Engineer: A tryptophan sits in a loop of our site, beside strands bearing valines and arginines. The target is the RCK C-terminal domain of the uncharacterized transporter STH2172 from Symbiobacterium thermophilum.

Target: RTLKDVPGVSPEITCWTLRVCRPKAFGRTVRDLVAEHRLQVVFGRIRRGDHADVVSWETHLEEGDLVTAVGPVEELERAAQVIGC

Starting nanobody: EVQLLESGGGLVQPGGSLRLSCAASGFTADYYFSSWVRQAPGKGPEWVSGILSDGSEIYYADSVKGRFTISRDNSKNTLYLQMNSLRAEDTAVYYCARFDLDDVERPSDYRGQGTLVTVSS

Here is the predicted structure of the unmutated complex.
Amino acid sequence: RTLKDVPGVSPEITCWTLRVCRPKAFGRTVRDLVAEHRLQVVFGRIRRGDHADVVSWETHLEEGDLVTAVGPVEELERAAQVIGC
Amino acid sequence: EVQLLESGGGLVQPGGSLRLSCAASGFTADYYFSSWVRQAPGKGPEWVSGILSDGSEIYYADSVKGRFTISRDNSKNTLYLQMNSLRAEDTAVYYCARFDLDDVERPSDYRGQGTLVTVSS
């Protein structure tokens, strides 16, 4: 996976926690969302209620889930437009 | 107190190899993302490579694929970067970075002070 080299854009990474709040993400797997939107982030953990687990390609996102994601800020912004608030 | 300490940098000729280490101490998280970030003189930082603590995801920048290998030894709390076929453009300070992910609501990030790699004939 390659960070895009653009003038004035840092290739630096950071980590965000996203709350799943976009209806188009509900019930979708991480695999399908990443493929459809070509998201260039690494998902870490997902928390649903009192339970936390490792995100996998087969993980289904549901309303209210908290998901960590690591990547360039531009890609994290794109991920938030797809899945979170 | 948590610490990340990079080592293994130095002067090497083009085509040579170096292995960088990042020793972690004081950390309590079981799930984290570790990475190497480099900054060449006069340039912004570049994400070189990264690995999840369970080994399930590995990232390499296109500029280093096939030449660099990231790995880790959890029993020693140490992250490695094996750098082969070094080029002058790999000259940079290399930083170890870590995001602790056990607390989904409050991930923490940490960065060491860096180790200098100079590739010059």

Analyst: Numbering runs sequentially along each chain, without an antibody scheme. Every structure and outcome here is computed, and none is confirmed by experiment.

Engineer: Binder Phe33 rests on target Val42 and Val70, while binder Leu101 grazes the strands around target Thr68. True or false: F33I/L101I would outperform the starting design.

Analyst: False, they are predicted to tie, so the start remains the running best. The pose shifts, with Ile33 on the same valines and Ile101 against target Thr68.

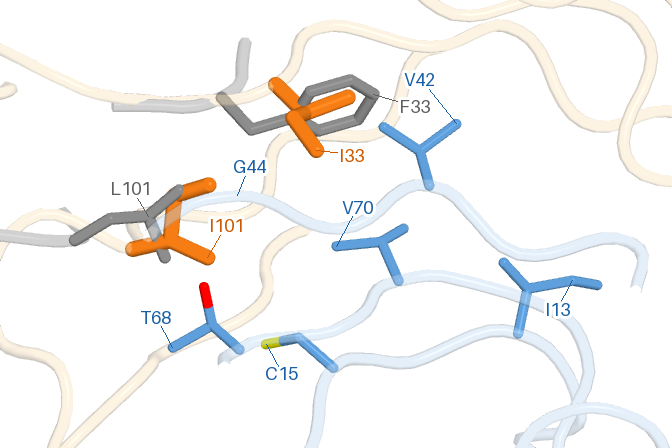
F33I/L101I near target Val42, Thr68 and Val70, with old side chains gray, new ones orange and target residues blue. In every panel, a dashed line is a polar contact in that particular model; the discussion ignores those that don't recur across predictions.

Engineer: Binder Glu57, like Phe33, leans on target Val42. How would F33Y/E57Y fare?

Analyst: Likely on par, so it is set aside. Tyr33 adds target Ile13 and Tyr57 adds target Trp57, but binder Leu52 loses its contact, perhaps offsetting them.

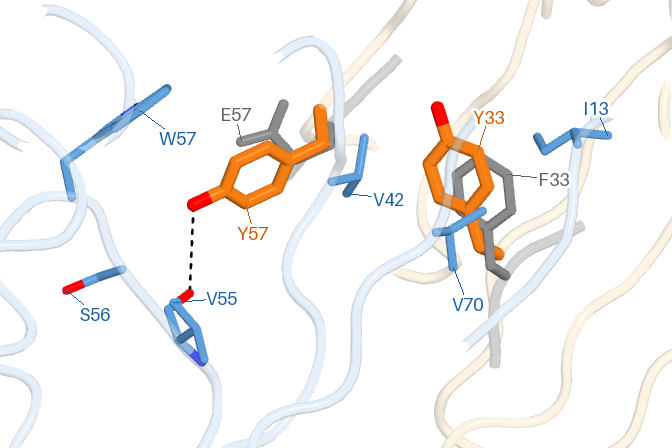
F33Y/E57Y near target Ile13, Val42, Trp57 and Val70.

Engineer: Binder Ser35 brushes target Ile13, and binder Asp102 forms a salt bridge with target Arg45. Would S35F/D102W bind more tightly or more loosely?

Analyst: More loosely, the prediction says. No reliable pose emerges, so contacts cannot explain why.

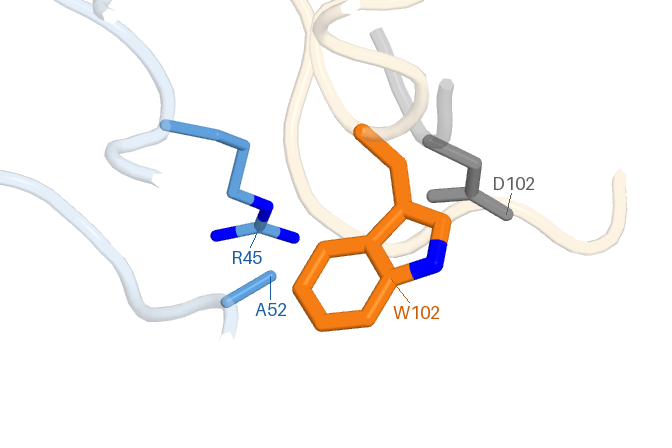
D102W near target Arg45 and Ala52.

Engineer: Back to binder Phe33, on the two target valines. Does F33I alone improve binding?

Analyst: No, it is predicted to be roughly neutral. Ile33 keeps both valines. In a shifted pose, binder Trp47 reaches them too, but the salt bridge to target Arg45 goes.

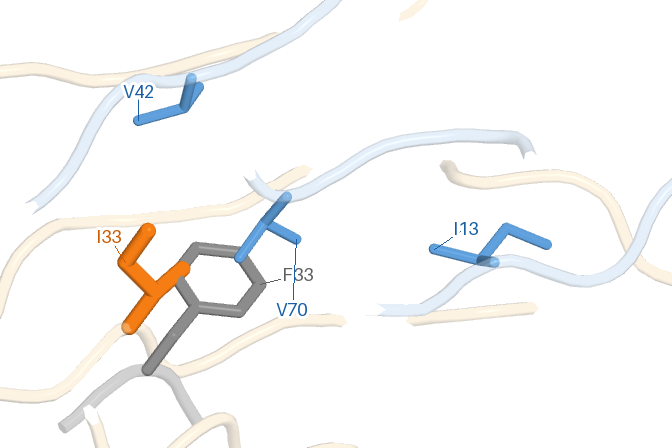
F33I near target Ile13, Val42 and Val70.

Engineer: Binder Ser35 lies just by target Ile13, and binder Glu57 on target Val42. True or false: S35W/E57W would beat the running best.

Analyst: False, it is expected to underperform, and its placement is uncertain. Both designs with an aromatic at binder position 35 suffer, suggesting crowding, though neither isolates that edit.

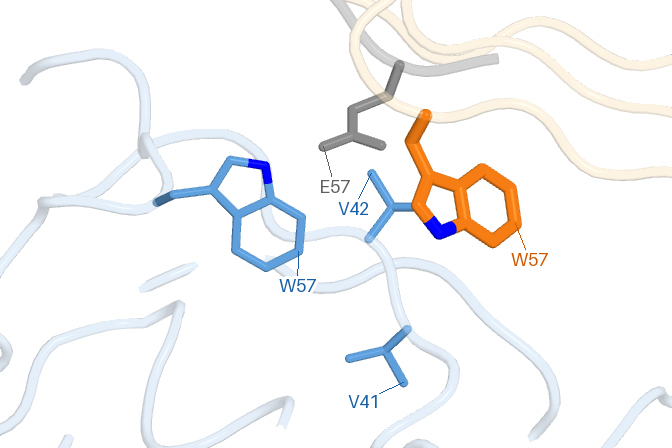
E57W near target Val41, Val42 and Trp57.

Engineer: Binder Leu52 and Glu57, in CDR2, both contact target Val42. Were the binder to carry L52N/E57L, how would it fare?

Analyst: Likely far better, and it becomes the running best. The pose shifts, Asn52 hydrogen-bonds to the target's Val55 backbone, and Leu57 nestles against target Val42, Phe43, Val55, Ser56 and Trp57. That largely nonpolar patch plausibly suits leucine better than a charged glutamate, although the two edits cannot be credited separately here.

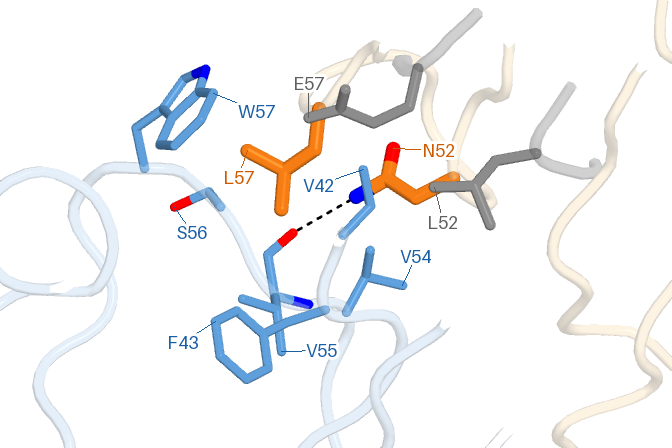
L52N/E57L near target Val42, Phe43, Val55 and Trp57.

Engineer: Binder Ser53 only skims target Val54. Would S53Q bind more tightly or more loosely?

Analyst: More tightly, as modelled, so it is carried forward. Gln53 still only skims that valine, and hydrogen bonds to the target's Val55 backbone disappear. The contacts don't explain the gain.

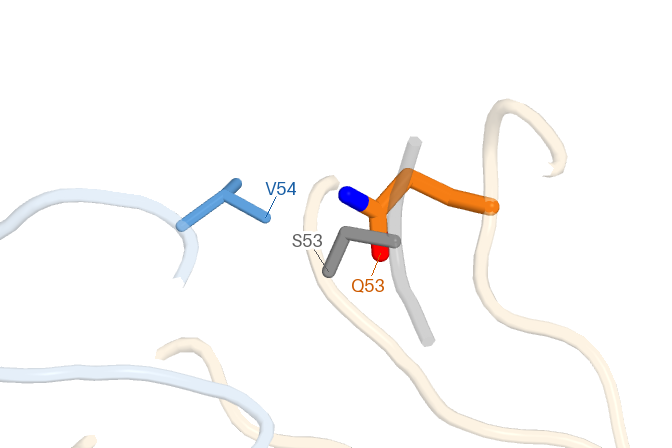
S53Q beside target Val54.

Engineer: Given that light contact between binder Gln53 and target Val54, does Q53L improve binding?

Analyst: No, predicted binding worsens. Leu53 settles onto the valine and binder Asn52 regains its hydrogen bond, so added contacts alone are a poor guide here.

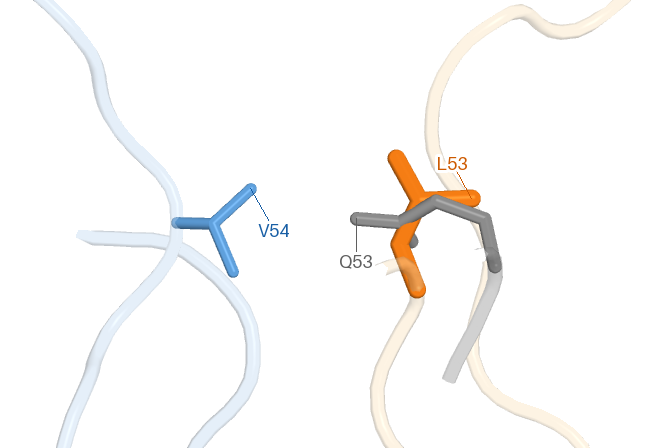
Q53L beside target Val54.

Engineer: Binder Tyr31 lies on target Arg45 and Val54. Binder Leu101 meets target Arg45 and Thr68, with a backbone hydrogen bond to the arginine. True or false: Y31M/L101S would outperform the running best.

Analyst: False, it is predicted to underperform. The pose moves, Met31 makes a backbone hydrogen bond to target Arg45, and Ser101 keeps only target Thr68. Losing packing around the arginine may be the cost.

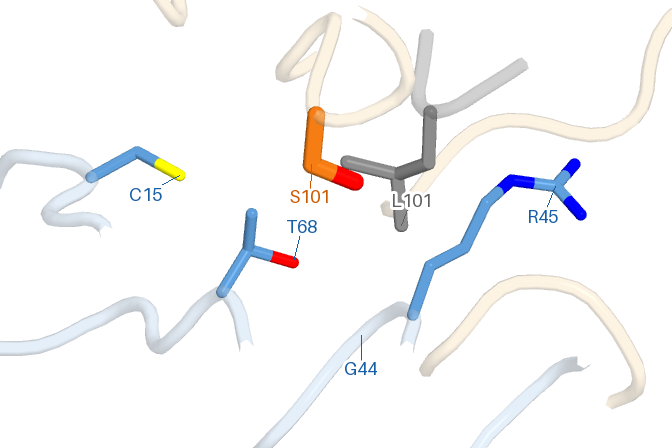
L101S near target Cys15, Gly44, Arg45 and Thr68.

Engineer: Binder Phe33 still covers target Val42 and Val70, and binder Leu101 target Arg45 and Thr68. How would F33I/L101I fare on this running best?

Analyst: Likely better, and both edits stay. Each isoleucine keeps those contacts and adds target Gly44, whose missing side chain may let them sit close. This pair only tied earlier, so its value seems to depend on the remodelled CDR2.

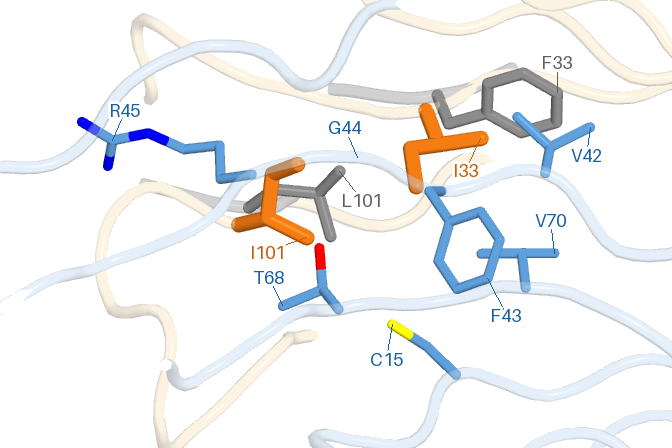
F33I/L101I near target Val42, Gly44, Arg45, Thr68 and Val70.

Engineer: Binder Asp54 hardly reaches target Val54. Would D54R tighten or loosen binding?

Analyst: Loosen it, by prediction. Arg54 gains a salt bridge to target Asp53 and a hydrogen bond to the target's Val54 backbone. However, binder Val104 comes off target Arg45 and Leu66, which may outweigh them.

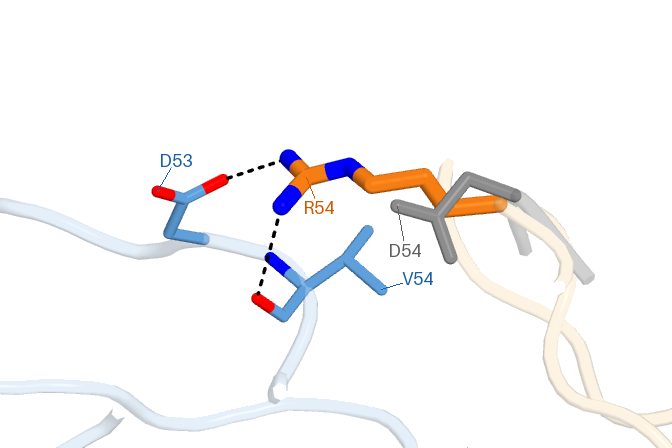
D54R near target Asp53 and Val54.

Engineer: Binder Ile101 sits on target Gly44, Arg45 and Thr68, and binder Pro107 on target Cys15. Does I101G/P107L improve binding?

Analyst: No, computed binding is far worse. In a shifted pose, Gly101 offers only a backbone hydrogen bond to target Thr68, and Leu107 grazes target Arg1. Adding glycine and removing proline probably makes CDR3 floppier while stripping its packing.

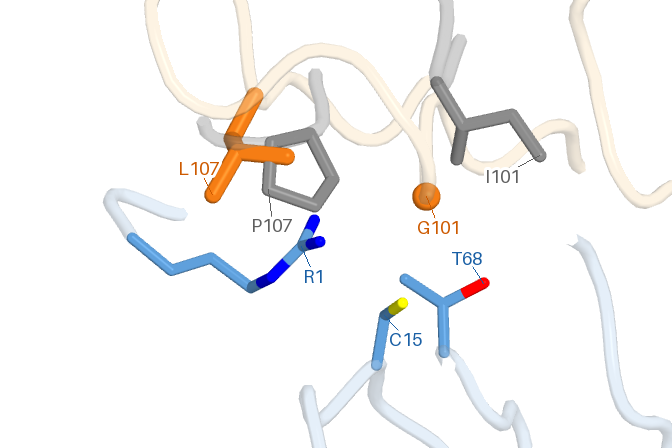
I101G/P107L near target Arg1, Cys15 and Thr68, with the old binder laid onto the new pose.

Engineer: Binder Leu57 touches target Phe43 and Val55 through Trp57, while binder Ile101 holds target Gly44, Arg45 and Thr68. True or false: L57Y/I101L would outperform the running best.

Analyst: False, it is predicted to fall far behind. Tyr57 hydrogen-bonds to the target's Val41 backbone but misses target Val55 and Ser56, while Leu101 keeps the same partners. The ring may fit the patch poorly, though neither edit is isolated.

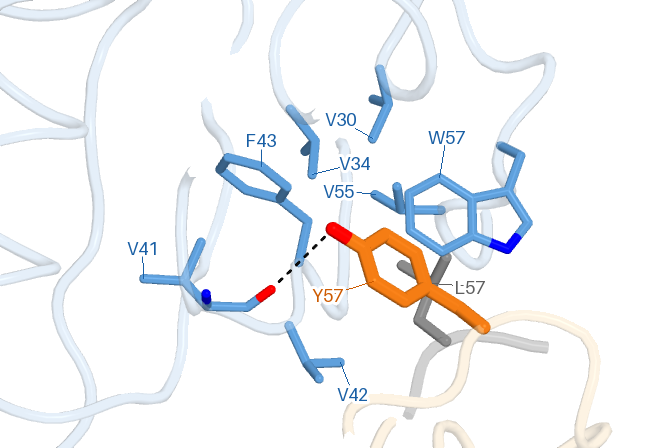
L57Y near target Val41, Phe43, Val55 and Trp57.

Engineer: Binder Gly50 scarcely meets target Val42. How would G50I fare?

Analyst: Likely far worse. Ile50 contacts target Ile13, displacing binder Val37 from it, and the pose shifts. Glycine probably leaves room for the surfaces to close together.

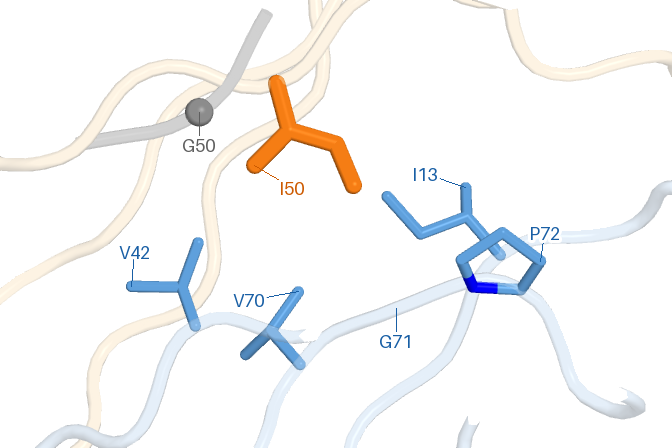
G50I near target Ile13, Val42 and Val70.

Engineer: Binder Ser35 brushes target Ile13 and Val70, as binder Gly50 does target Val42. Would S35I/G50Y bind more tightly or more loosely?

Analyst: Far more loosely, as modelled. Ile35 meets target Val70 and Tyr50 target Val42, but the pose moves and binder Trp47 loses target Ile13, Val41 and Gly71. Again, added bulk seems to disrupt the fit.

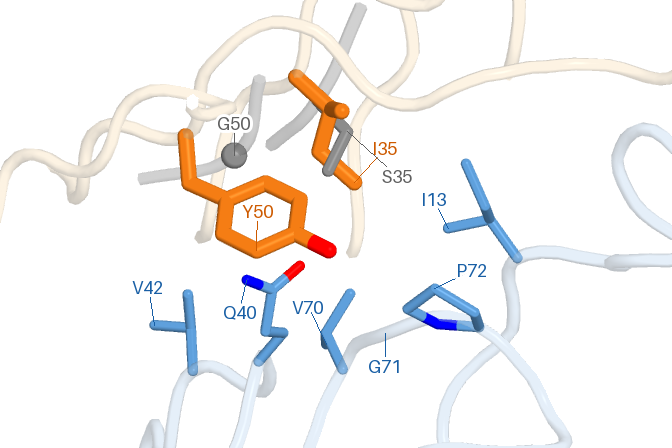
S35I/G50Y near target Ile13, Val42, Val70 and Gly71.

Engineer: Binder Asn52 hydrogen-bonds to the target's Val55 backbone. Does N52V improve binding?

Analyst: No, predicted binding is far worse. Val52 cannot make that bond and only grazes target Val42 through Gly44. A small polar side chain seems to suit this spot, though S53Q gained without the bond, so shape may matter too.

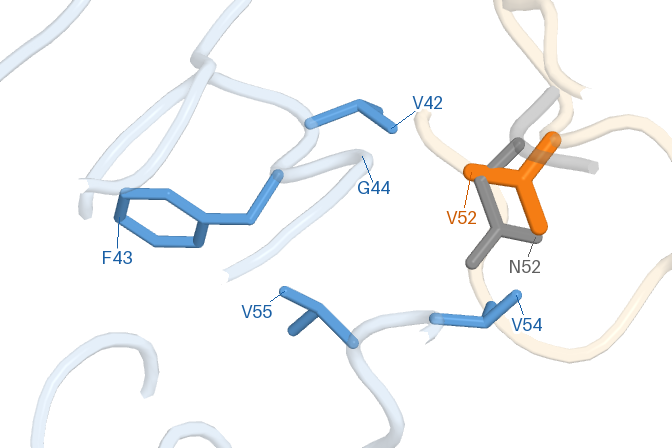
N52V near target Val42, Gly44 and Val55.

Engineer: Take binder Asn52 again, bonded to target Val55, with binder Ile101 on target Gly44, Arg45 and Thr68. True or false: N52L/I101L would beat the running best.

Analyst: False, it is expected to do far worse. Leu52 rests on target Gly44 and Val54 without the hydrogen bond, and Leu101 loses target Thr68. That fits a preference for asparagine, but either reversion could contribute.

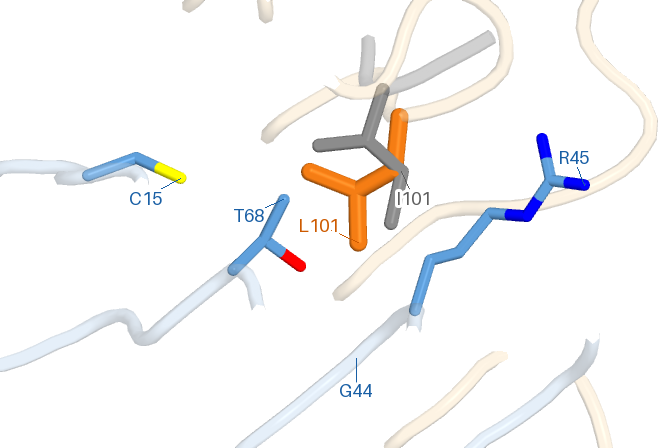
I101L near target Cys15, Gly44, Arg45 and Thr68.

Engineer: With binder Leu57 against target Phe43 and Val55 through Trp57, and binder Ile101 on those same strands, how would L57E/I101L fare?

Analyst: Likely far worse. Glu57 keeps only target Phe43, hydrogen-bonding to its backbone, and Leu101's packing shrinks to target Gly44. A charge in the nonpolar patch is a plausible cost, inseparable here from the second edit.

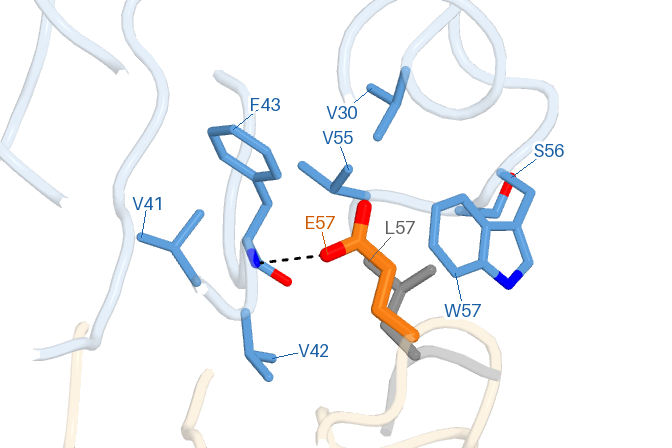
L57E near target Phe43, Val55, Ser56 and Trp57.

Engineer: Which design comes out best overall?

Analyst: The one carrying F33I/L52N/S53Q/E57L/L101I, predicted to bind far better than the start, with a confidently modelled interface: EVQLLESGGGLVQPGGSLRLSCAASGFTADYYISSWVRQAPGKGPEWVSGINQDGSLIYYADSVKGRFTISRDNSKNTLYLQMNSLRAEDTAVYYCARFDIDDVERPSDYRGQGTLVTVSS

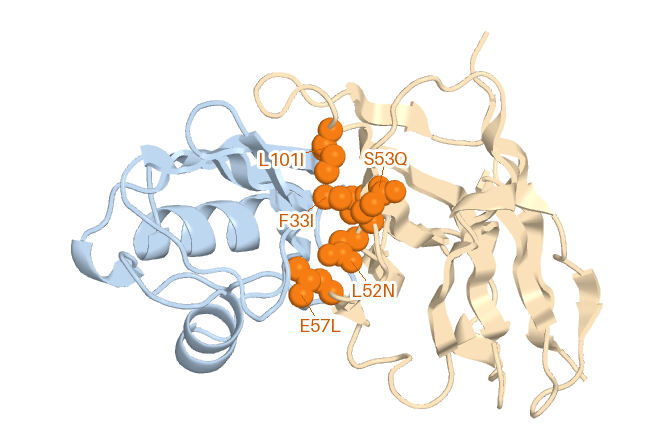
The final complex, with the target pale blue, the binder pale orange and side chains that differ from the start as orange spheres.

Engineer: So what does this target want from a binder?

Analyst: The predictions favor branched nonpolar side chains: binder Leu57 against target Phe43 and Trp57 and, with that CDR2 in place, binder Ile33 and Ile101 together around target Gly44. They favor polar Asn52 by the target's Val55 backbone, with Gln53 next to it on the binder.

Unedited binder residues supply much of the remaining modelled interface. Aromatic Trp47 and Phe99 cover target Ile13 and Val70, Val104 lies against target Arg45 and Leu66, and Glu105 and Arg111 pair with target Arg47 and Glu12, respectively.

On the binder, the predictions argue against bulk at 35 and 50, nonpolar replacements at 52 and 53, and arginine at 54. From combined edits only, they also disfavor a ring or charge replacing Leu57, and a tiny side chain at 101.